Mutating a minibinder against a Nitriliruptor sigma factor

The target is a sigma factor from Nitriliruptor, or possibly one domain of it.

Target sequence: MSRQEDRNDELLIAVGAGDHQALTILYGHVAGIVYANILRALHDGSRADTVTEEAFFEVWRRASRFDPSRTPAVIWILDLAHQLAAEHNRYDDARAAARPQGPGGGPQEPDDGPKEPGDGRRTTSASV

Starting binder sequence: DDGLRKDLEILLKREEELKRRLMEIVEEYRRAREAGDEEAEEEELEALIQSKIDFQNFKRYMRFIKELGRRQGHTDEEIDRILRELEAQ

Computed backbone of the complex, before any changes:
């Protein structure tokens, strides 16, 4: 785990220098973790697939800003993926978001959908 | 393209490793069952579940590599041709 974290930092630095093969290797190392985290947030495997893929292309765009002295690569990538997941969740609610609109906004309650989708307590060992 | 071919070669080596590991798990599961070793049998069943997850992750990995190739200007036919060439070796 710690040796893998050092490798991931070096791979992300190389991505920031334009090395696309480092991106594909980095994906192989961490995308499963990213997917599992995003699946937990979205509860939708297809959307989690999309967000995970988009996250790594956004990683390519932003990796030159990565500073390993501040954040491990995996955490940096997870933060980015969670931002994208939040955007995907709010895309359907963009109209309901409290945008600073003039007086025409109208109170539209957020669509809470499955507000309690099996949360609270994790179902142990039920899924793989 | 050198980068794409190398990426696809890495994927195929990964797939071969996953297939080889699956074959080993299946064989160890069979042996544990025949020996009546219930503890070993449960370990191999857990390994089968993990193997399924690893193949699902591999499927995502292949998709990502193909999409990266497309963004660099490669067509699906070119990608498939390189894969066939690598598999034929």
């Amino acid at each position: 785990m710690s040796r893998q974290e050092d490798r991931n930092d070096e791979l992300l630095i190389a991505v920031g220098a334009g090395d696309h093969q480092a991106l594909t290797i980095l994906y192989g190392h961490v995308a499963g973790i990213v997917y599992a985290n995003i699946l937990r947030a979205l509860h939708d495997g297809s959307r989690a697939d999309t967000v995970t893929e988009e996250a790594f292309f956004e990683v390519w765009r932003r990796a030159s800003r990565f500073d390993p002295s501040r954040t491990p690569a995996v955490i940096w990538i997870l933060d980015l993926a969670h931002q994208l997941a939040a955007e995907h969740n709010r895309y359907d609610d963009a109209r309901a978001a409290a945008r600073p609109q003039g007086p025409g906004g109208g109170p539209q309650e957020p669509d809470d959908g499955p507000k309690e989708p099996g949360d609270g307590r994790r179902t142990t060992s039920a899924s793989v | 393209d050198d980068g794409l071919r190398k990426d696809l070669e890495i994927l195929l080596k990964r797939e071969e490793e996953l297939k080889r590991r699956l074959m080993e798990i299946v064989e160890e599961y069979r042996r544990a069952r025949e020996a009546g070793d219930e503890e070993a049998e449960e370990e191999e069943l857990e390994a089968l579940i993990q193997s399924k997850i690893d193949f699902q992750n591999f499927k995502r990995y292949m998709r990502f590599i193909k999409e990266l190739g497309r963004r660099q200007g490669h067509t699906d036919e070119e990608i498939d041709r390189i894969l066939r060439e690598l598999e034929a070796q």

All structures and binding changes here come from computer prediction, not from the lab.

1. In the starting design, our first reference, binder Tyr61 hydrogen-bonds to the backbone of target Thr24 and rests against Tyr27 and Gly28. Binder Glu67, also on helix 2, touches target Phe57 and the like-charged Glu53. Do Tyr61→Thr and Glu67→Tyr together leave predicted binding unchanged? No, it goes down, and the reference stays. The variant cannot be placed reliably on the target. Threonine may be too short to reach the target backbone, but the effects of the two mutations cannot be separated.

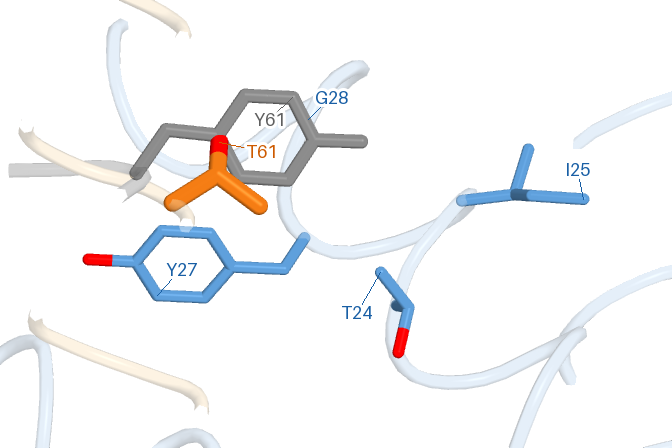
Tyr61→Thr, with the old side chain gray, the new one orange, and target Thr24, Ile25, Tyr27 and Gly28 blue. Only one of the repeated predictions is pictured each time, with dashes for its possible hydrogen bonds; the discussion ignores those that don't recur across predictions.

2. Could you tell me whether Tyr61→Met alone, replacing the binder ring that hydrogen-bonds to target Thr24, tends to improve or spoil predicted binding? It spoils it badly and is dropped. No dependable bound arrangement emerges. Methionine is long and hydrophobic but has neither ring nor hydroxyl, which suggests that greasy bulk is not enough here.

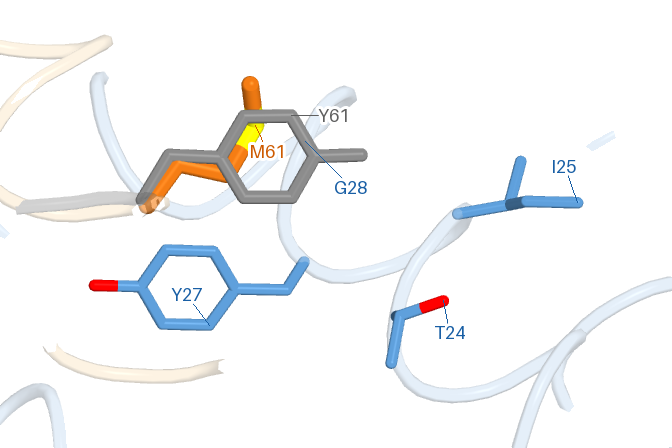
Tyr61→Met laid onto the reference's pose, with target Thr24, Ile25, Tyr27 and Gly28.

3. Binder Phe64, on helix 2, nestles among target Leu23, Thr24, Tyr27, Phe56 and Phe57. Is Phe64→Glu a predicted upgrade over the reference? No, it is a large downgrade, so phenylalanine stays. The variant's position on the target is uncertain. The likely cost is twofold: a largely hydrophobic patch loses the ring that covers it, and a carboxylate would have to shed water to take its place.

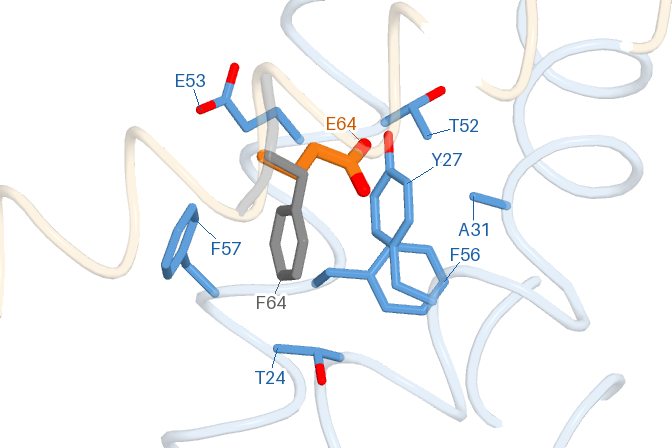
Phe64→Glu laid onto the reference's pose, with target Thr24, Tyr27, Ala31, Thr52, Glu53, Phe56 and Phe57.

4. Binder Ile49 lies earlier on helix 2 and has no consistent contact with the target. Would Ile49→Glu be expected to mature affinity? Yes, predicted affinity rises, and this variant becomes the reference. Glu49 finds no lasting partner either. Elsewhere, binder Arg71 now lies near target Arg61, a pairing of like charges, so the contacts do not explain the gain.

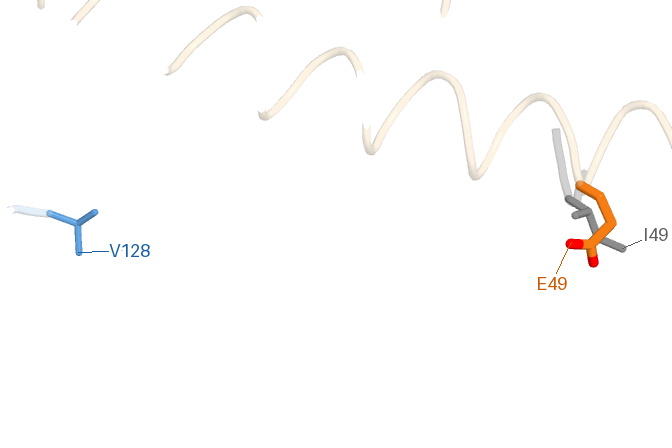
Ile49→Glu, shown with target Val128.

5. On helix 1, binder Lys6 leans on target Gln21, while binder Asp7 hydrogen-bonds to target Gln21 and Thr24 and sits against the latter. What is the likely effect of Lys6→Glu with Asp7→Ala? A large loss in predicted binding, and neither is kept. The variant has no trustworthy placement. Alanine cannot make aspartate's side-chain hydrogen bonds, a plausible cause, although the charge reversal at position 6 may also contribute.

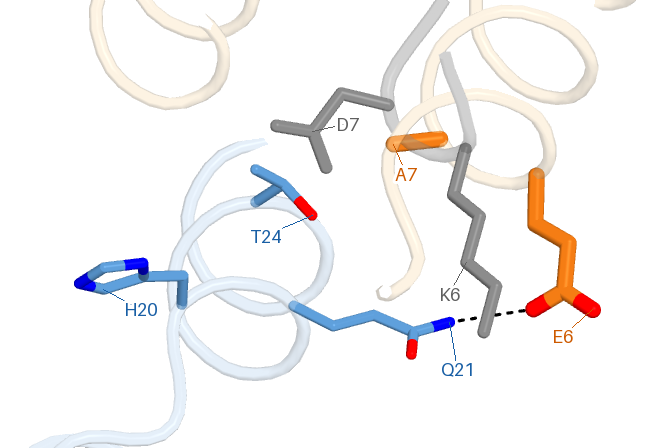
Asp7→Ala and Lys6→Glu, with target His20, Gln21 and Thr24.

6. In the reference, binder Phe64 touches target Leu23, Tyr27, Phe56 and Phe57, and binder Arg71 lies against target Phe57 near target Arg61. Do Phe64→Leu and Arg71→Trp leave modelled binding unchanged? No, it falls sharply, and the reference holds. The complex is too uncertain for new contacts to be read. Leucine may fill the aromatic patch less well than phenylalanine, or tryptophan may crowd its edge; this round cannot tell which.

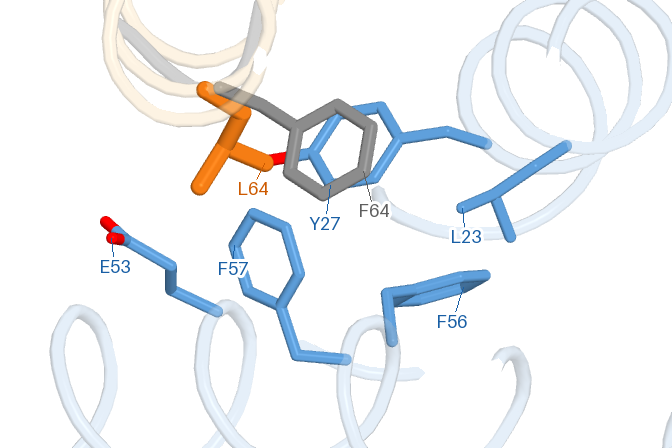
Phe64→Leu laid onto the reference's pose, with target Leu23, Tyr27, Glu53, Phe56 and Phe57.

7. Binder Tyr61 hydrogen-bonds to the target backbone at Thr24 and touches Thr24, Tyr27 and Gly28. Would you say Tyr61→Gln tends to improve or spoil predicted binding? It seems to do neither, so the reference keeps tyrosine. Gln61 retains the hydrogen bond but packs only against target Tyr27, and binder Leu68 picks up target His20. Glutamine's amide can donate a hydrogen bond as tyrosine's hydroxyl does, and methionine's side chain cannot, so that bond probably matters more than the ring.

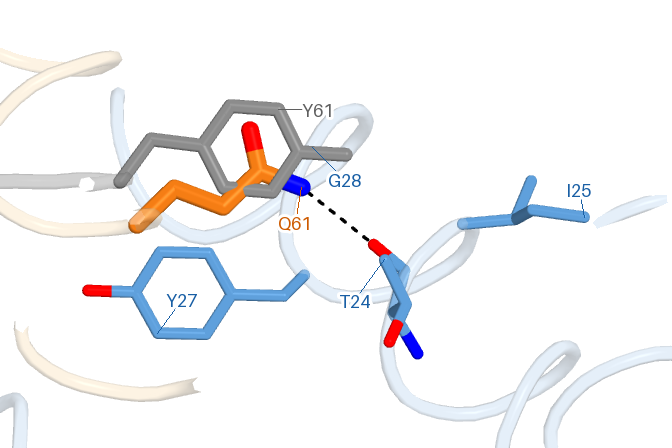
Tyr61→Gln, with target Thr24, Ile25, Tyr27 and Gly28.

8. Binder Gln72, late in helix 2, rests on target His20, while binder Tyr61 still meets target Thr24, Tyr27 and Gly28. Would Tyr61→Gln with Gln72→Glu count as affinity-maturing in the predictions? Yes, computed affinity rises greatly, and the double mutant becomes the reference. Gln61 behaves as in round 7, and Glu72 both touches and hydrogen-bonds to target His20. Binder Asp7 gains the same two interactions with that histidine, and binder Ile10 reaches target Gln21. Since Tyr61→Gln alone is neutral, the gain points to Glu72, at least alongside Gln61. A carboxylate probably suits histidine better than an amide does, especially if the ring is protonated.

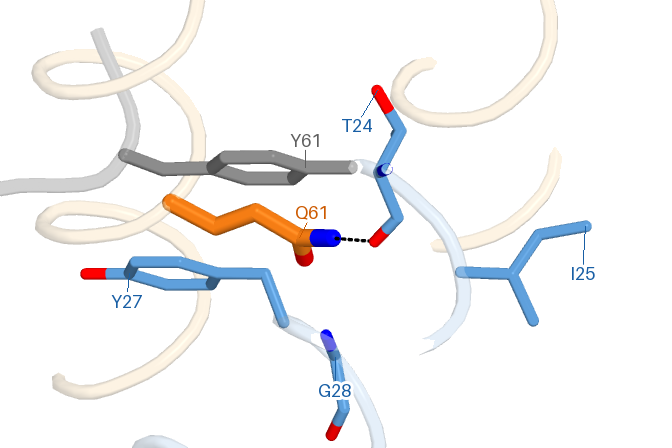
The Tyr61→Gln mutation of this pair, with target Thr24, Ile25, Tyr27 and Gly28.

9. Binder Gln61 now holds the backbone of target Thr24 and touches Tyr27. Is Gln61→Phe an upgrade over the reference for predicted binding? No, it is a downgrade, and glutamine stays. Phe61 lies against target Thr24, Tyr27 and Gly28 but makes no hydrogen bond. Binder Ile10 gains target Ile25, while binder Asp7 stops packing against target His20. The ring's broader contact apparently fails to repay the lost bond.

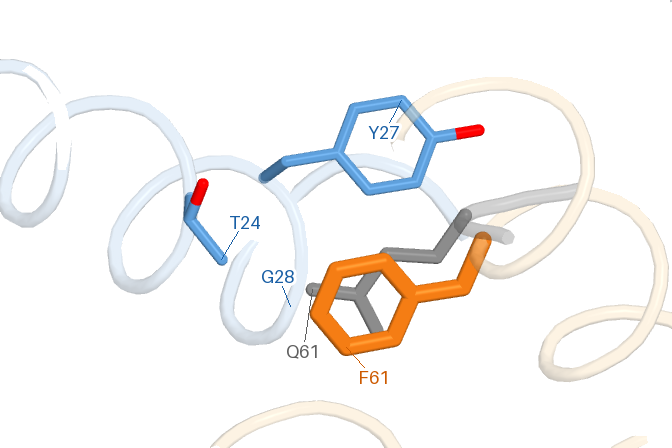
Gln61→Phe, with target Thr24, Tyr27 and Gly28.

10. Binder Gly3, near the start of helix 1, makes a backbone hydrogen bond to target Gln21. What is the likely effect of Gly3→Ala? A gain in predicted binding, which makes this variant the reference. Ala3 keeps the bond and adds contact with target His20. The methyl group probably helps through that packing, and alanine may also steady the helix better than flexible glycine.

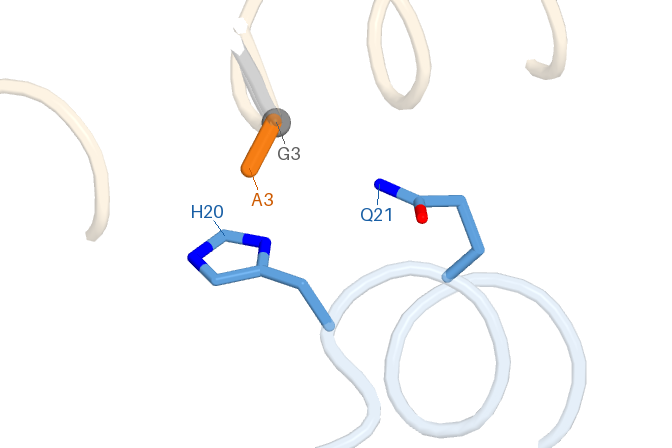
Gly3→Ala, with target His20 and Gln21.

11. Binder Leu11, on helix 1, sits against target Thr24. Does Leu11→Glu leave computed binding unchanged? No, it drops steeply, and leucine is retained. The prediction settles on no reliable complex. Leucine probably shelters the threonine's methyl group, in a spot where a charge would be poorly solvated.

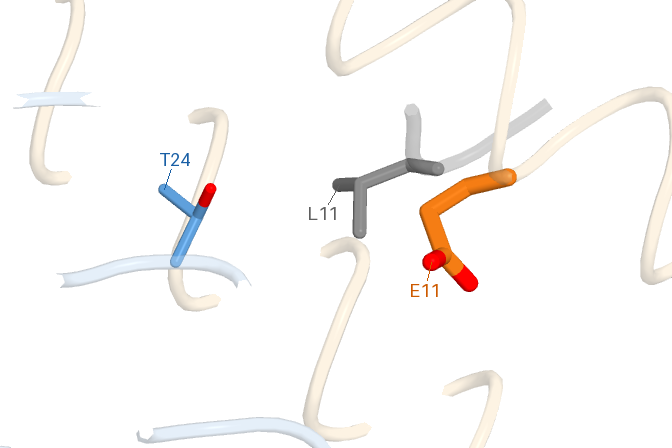
Leu11→Glu, with target Thr24.

12. Binder Arg71 touches target Phe57 close to target Arg61, and binder Glu72 packs and hydrogen-bonds with target His20. Could you say whether Arg71→Glu with Glu72→Ser tends to improve or spoil predicted binding? The pair spoils it severely and is discarded. Glu71 still touches target Phe57 and ends the like-charge pairing, but Ser72 has no stable contact. Losing the histidine probably outweighs any electrostatic relief, though neither mutation is tested alone.

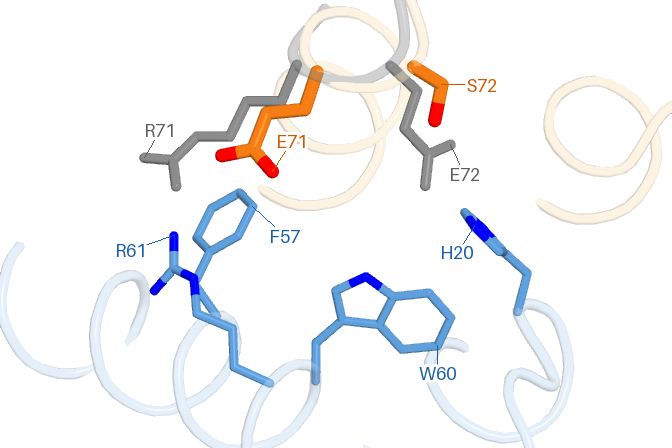
Arg71→Glu and Glu72→Ser, with target His20, Phe57, Trp60 and Arg61.

13. Binder Gln61 bonds to the backbone of target Thr24 and touches Tyr27, while binder Glu67 rests on target Phe57 near the like-charged Glu53. Is Gln61→Glu with Glu67→Lys a predicted upgrade? No, it is a downgrade, and the reference stands. Lys67 packs against target Glu53 and Phe57, and both it and binder Arg63 form salt bridges with that glutamate. Glu61 keeps target Tyr27 but loses the backbone bond, as expected of a carboxylate with no hydrogen to donate. That loss may outweigh the new bridges, although the separate effect of Lys67 is unknown.

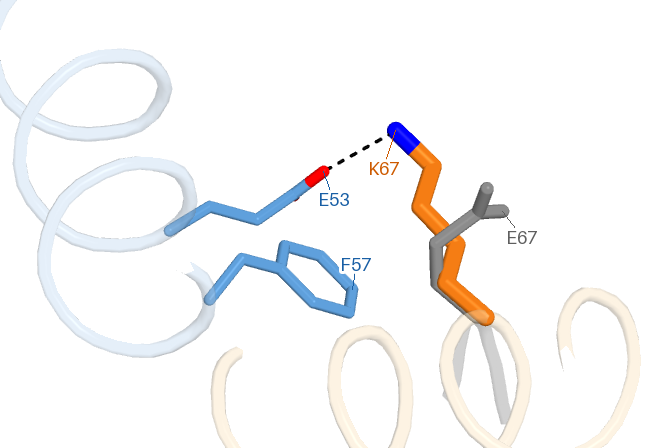
Glu67→Lys, with target Glu53 and Phe57.

14. Binder Leu68, on helix 2, contacts target His20 and Phe57. Would Leu68→Gln be expected to mature affinity? No, it erodes predicted affinity heavily and is not carried forward. The binder sits differently on the target, and Gln68 has no persistent partner. A nonpolar side chain against those two rings probably helps hold the helix in position.

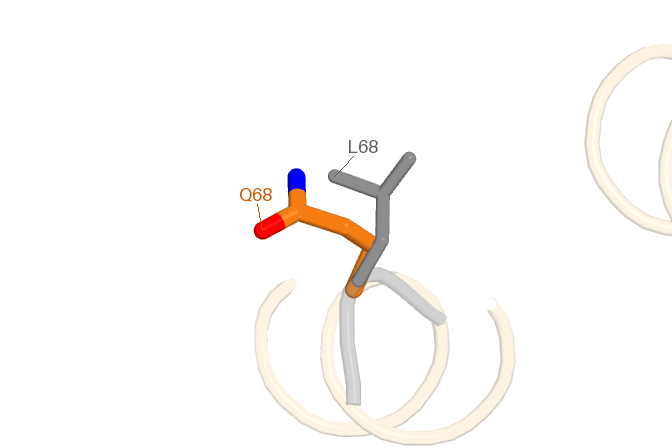
Leu68→Gln, with the reference binder laid onto the variant's pose and no target residue near enough to draw.

15. Binder Glu72 lies against target His20 and hydrogen-bonds to it. What is the likely effect of Glu72→Gln? A large loss in modelled binding, so glutamate remains. Gln72 keeps a hydrogen bond to the histidine but no longer packs against it. With the two side chains so alike in shape, the negative charge is probably what counts, in agreement with round 8.

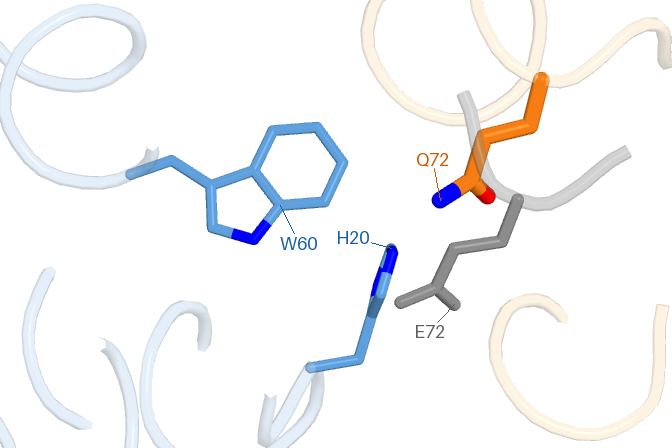
Glu72→Gln, with target His20 and Trp60.

16. Binder Ile10, on helix 1, touches target Gln21 and Thr24, and binder Glu67 meets target Phe57 near Glu53. Do Ile10→Asn and Glu67→Val leave predicted binding unchanged? No, it goes far down, and the reference is kept. The variant has no convincing docked position. Asparagine may give up useful nonpolar contact, and both new residues tend to suit helices less well, but the loss cannot be assigned to either.

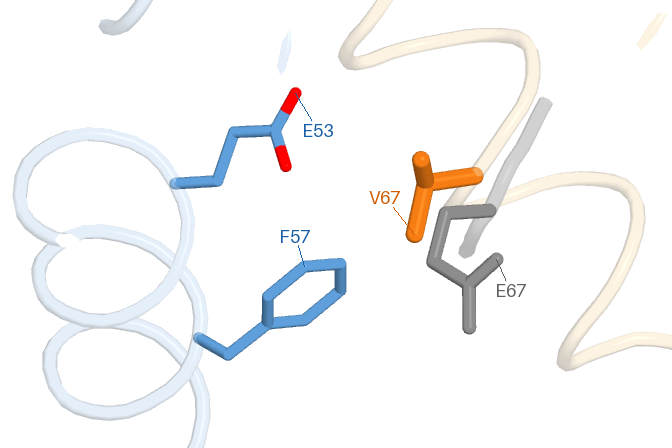
Glu67→Val, with target Glu53 and Phe57.

The best design overall is the reference from round 10. It carries Gly3→Ala, Ile49→Glu, Tyr61→Gln and Gln72→Glu, has a confidently modelled interface, and is predicted to bind far better than the starting design.

Final binder sequence: DDALRKDLEILLKREEELKRRLMEIVEEYRRAREAGDEEAEEEELEALEQSKIDFQNFKRQMRFIKELGRREGHTDEEIDRILRELEAQ

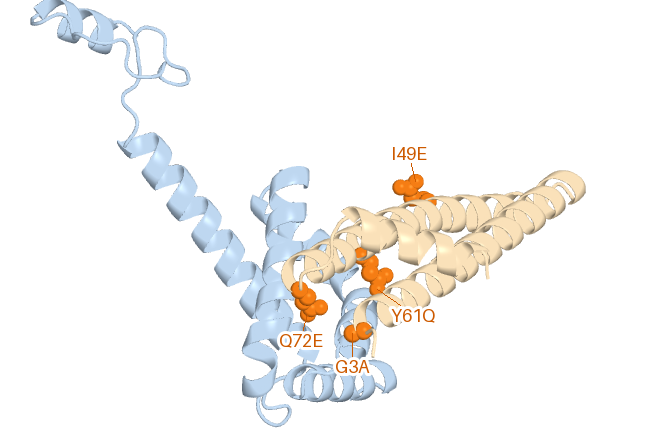
The whole final complex, with the target pale blue, the binder pale orange, and side chains that differ from the start as orange spheres.

Against this target, the predictions favor a hydrophobic center: binder Phe64 among target Leu23, Tyr27, Phe56 and Phe57, binder Leu68 against target His20 and Phe57, and binder Leu11 on target Thr24. Binder Ile10 and Ile65 also cover that threonine, though neither is tested alone.

Around this center they favor specific partners. Binder position 61 does best with a side chain that can donate a hydrogen bond to the target backbone at Thr24, such as glutamine or tyrosine. Target His20 is best served by glutamate at binder position 72 and alanine at position 3. Binder Asp7, bonded to target His20, Gln21 and Thr24, looks worth keeping, and Glu49 is favored for no evident reason. The salt bridges from binder Arg60 and Arg63 to target Asp49 are present at start and finish, but their value is untested.

The predictions disfavor polar or charged replacements at binder positions 11, 64 and 68, loss of the donor at 61, and loss of the charge at 72. They also do not reward relieving like-charge pairings at 67 or 71 when another interface contact is given up in the same step.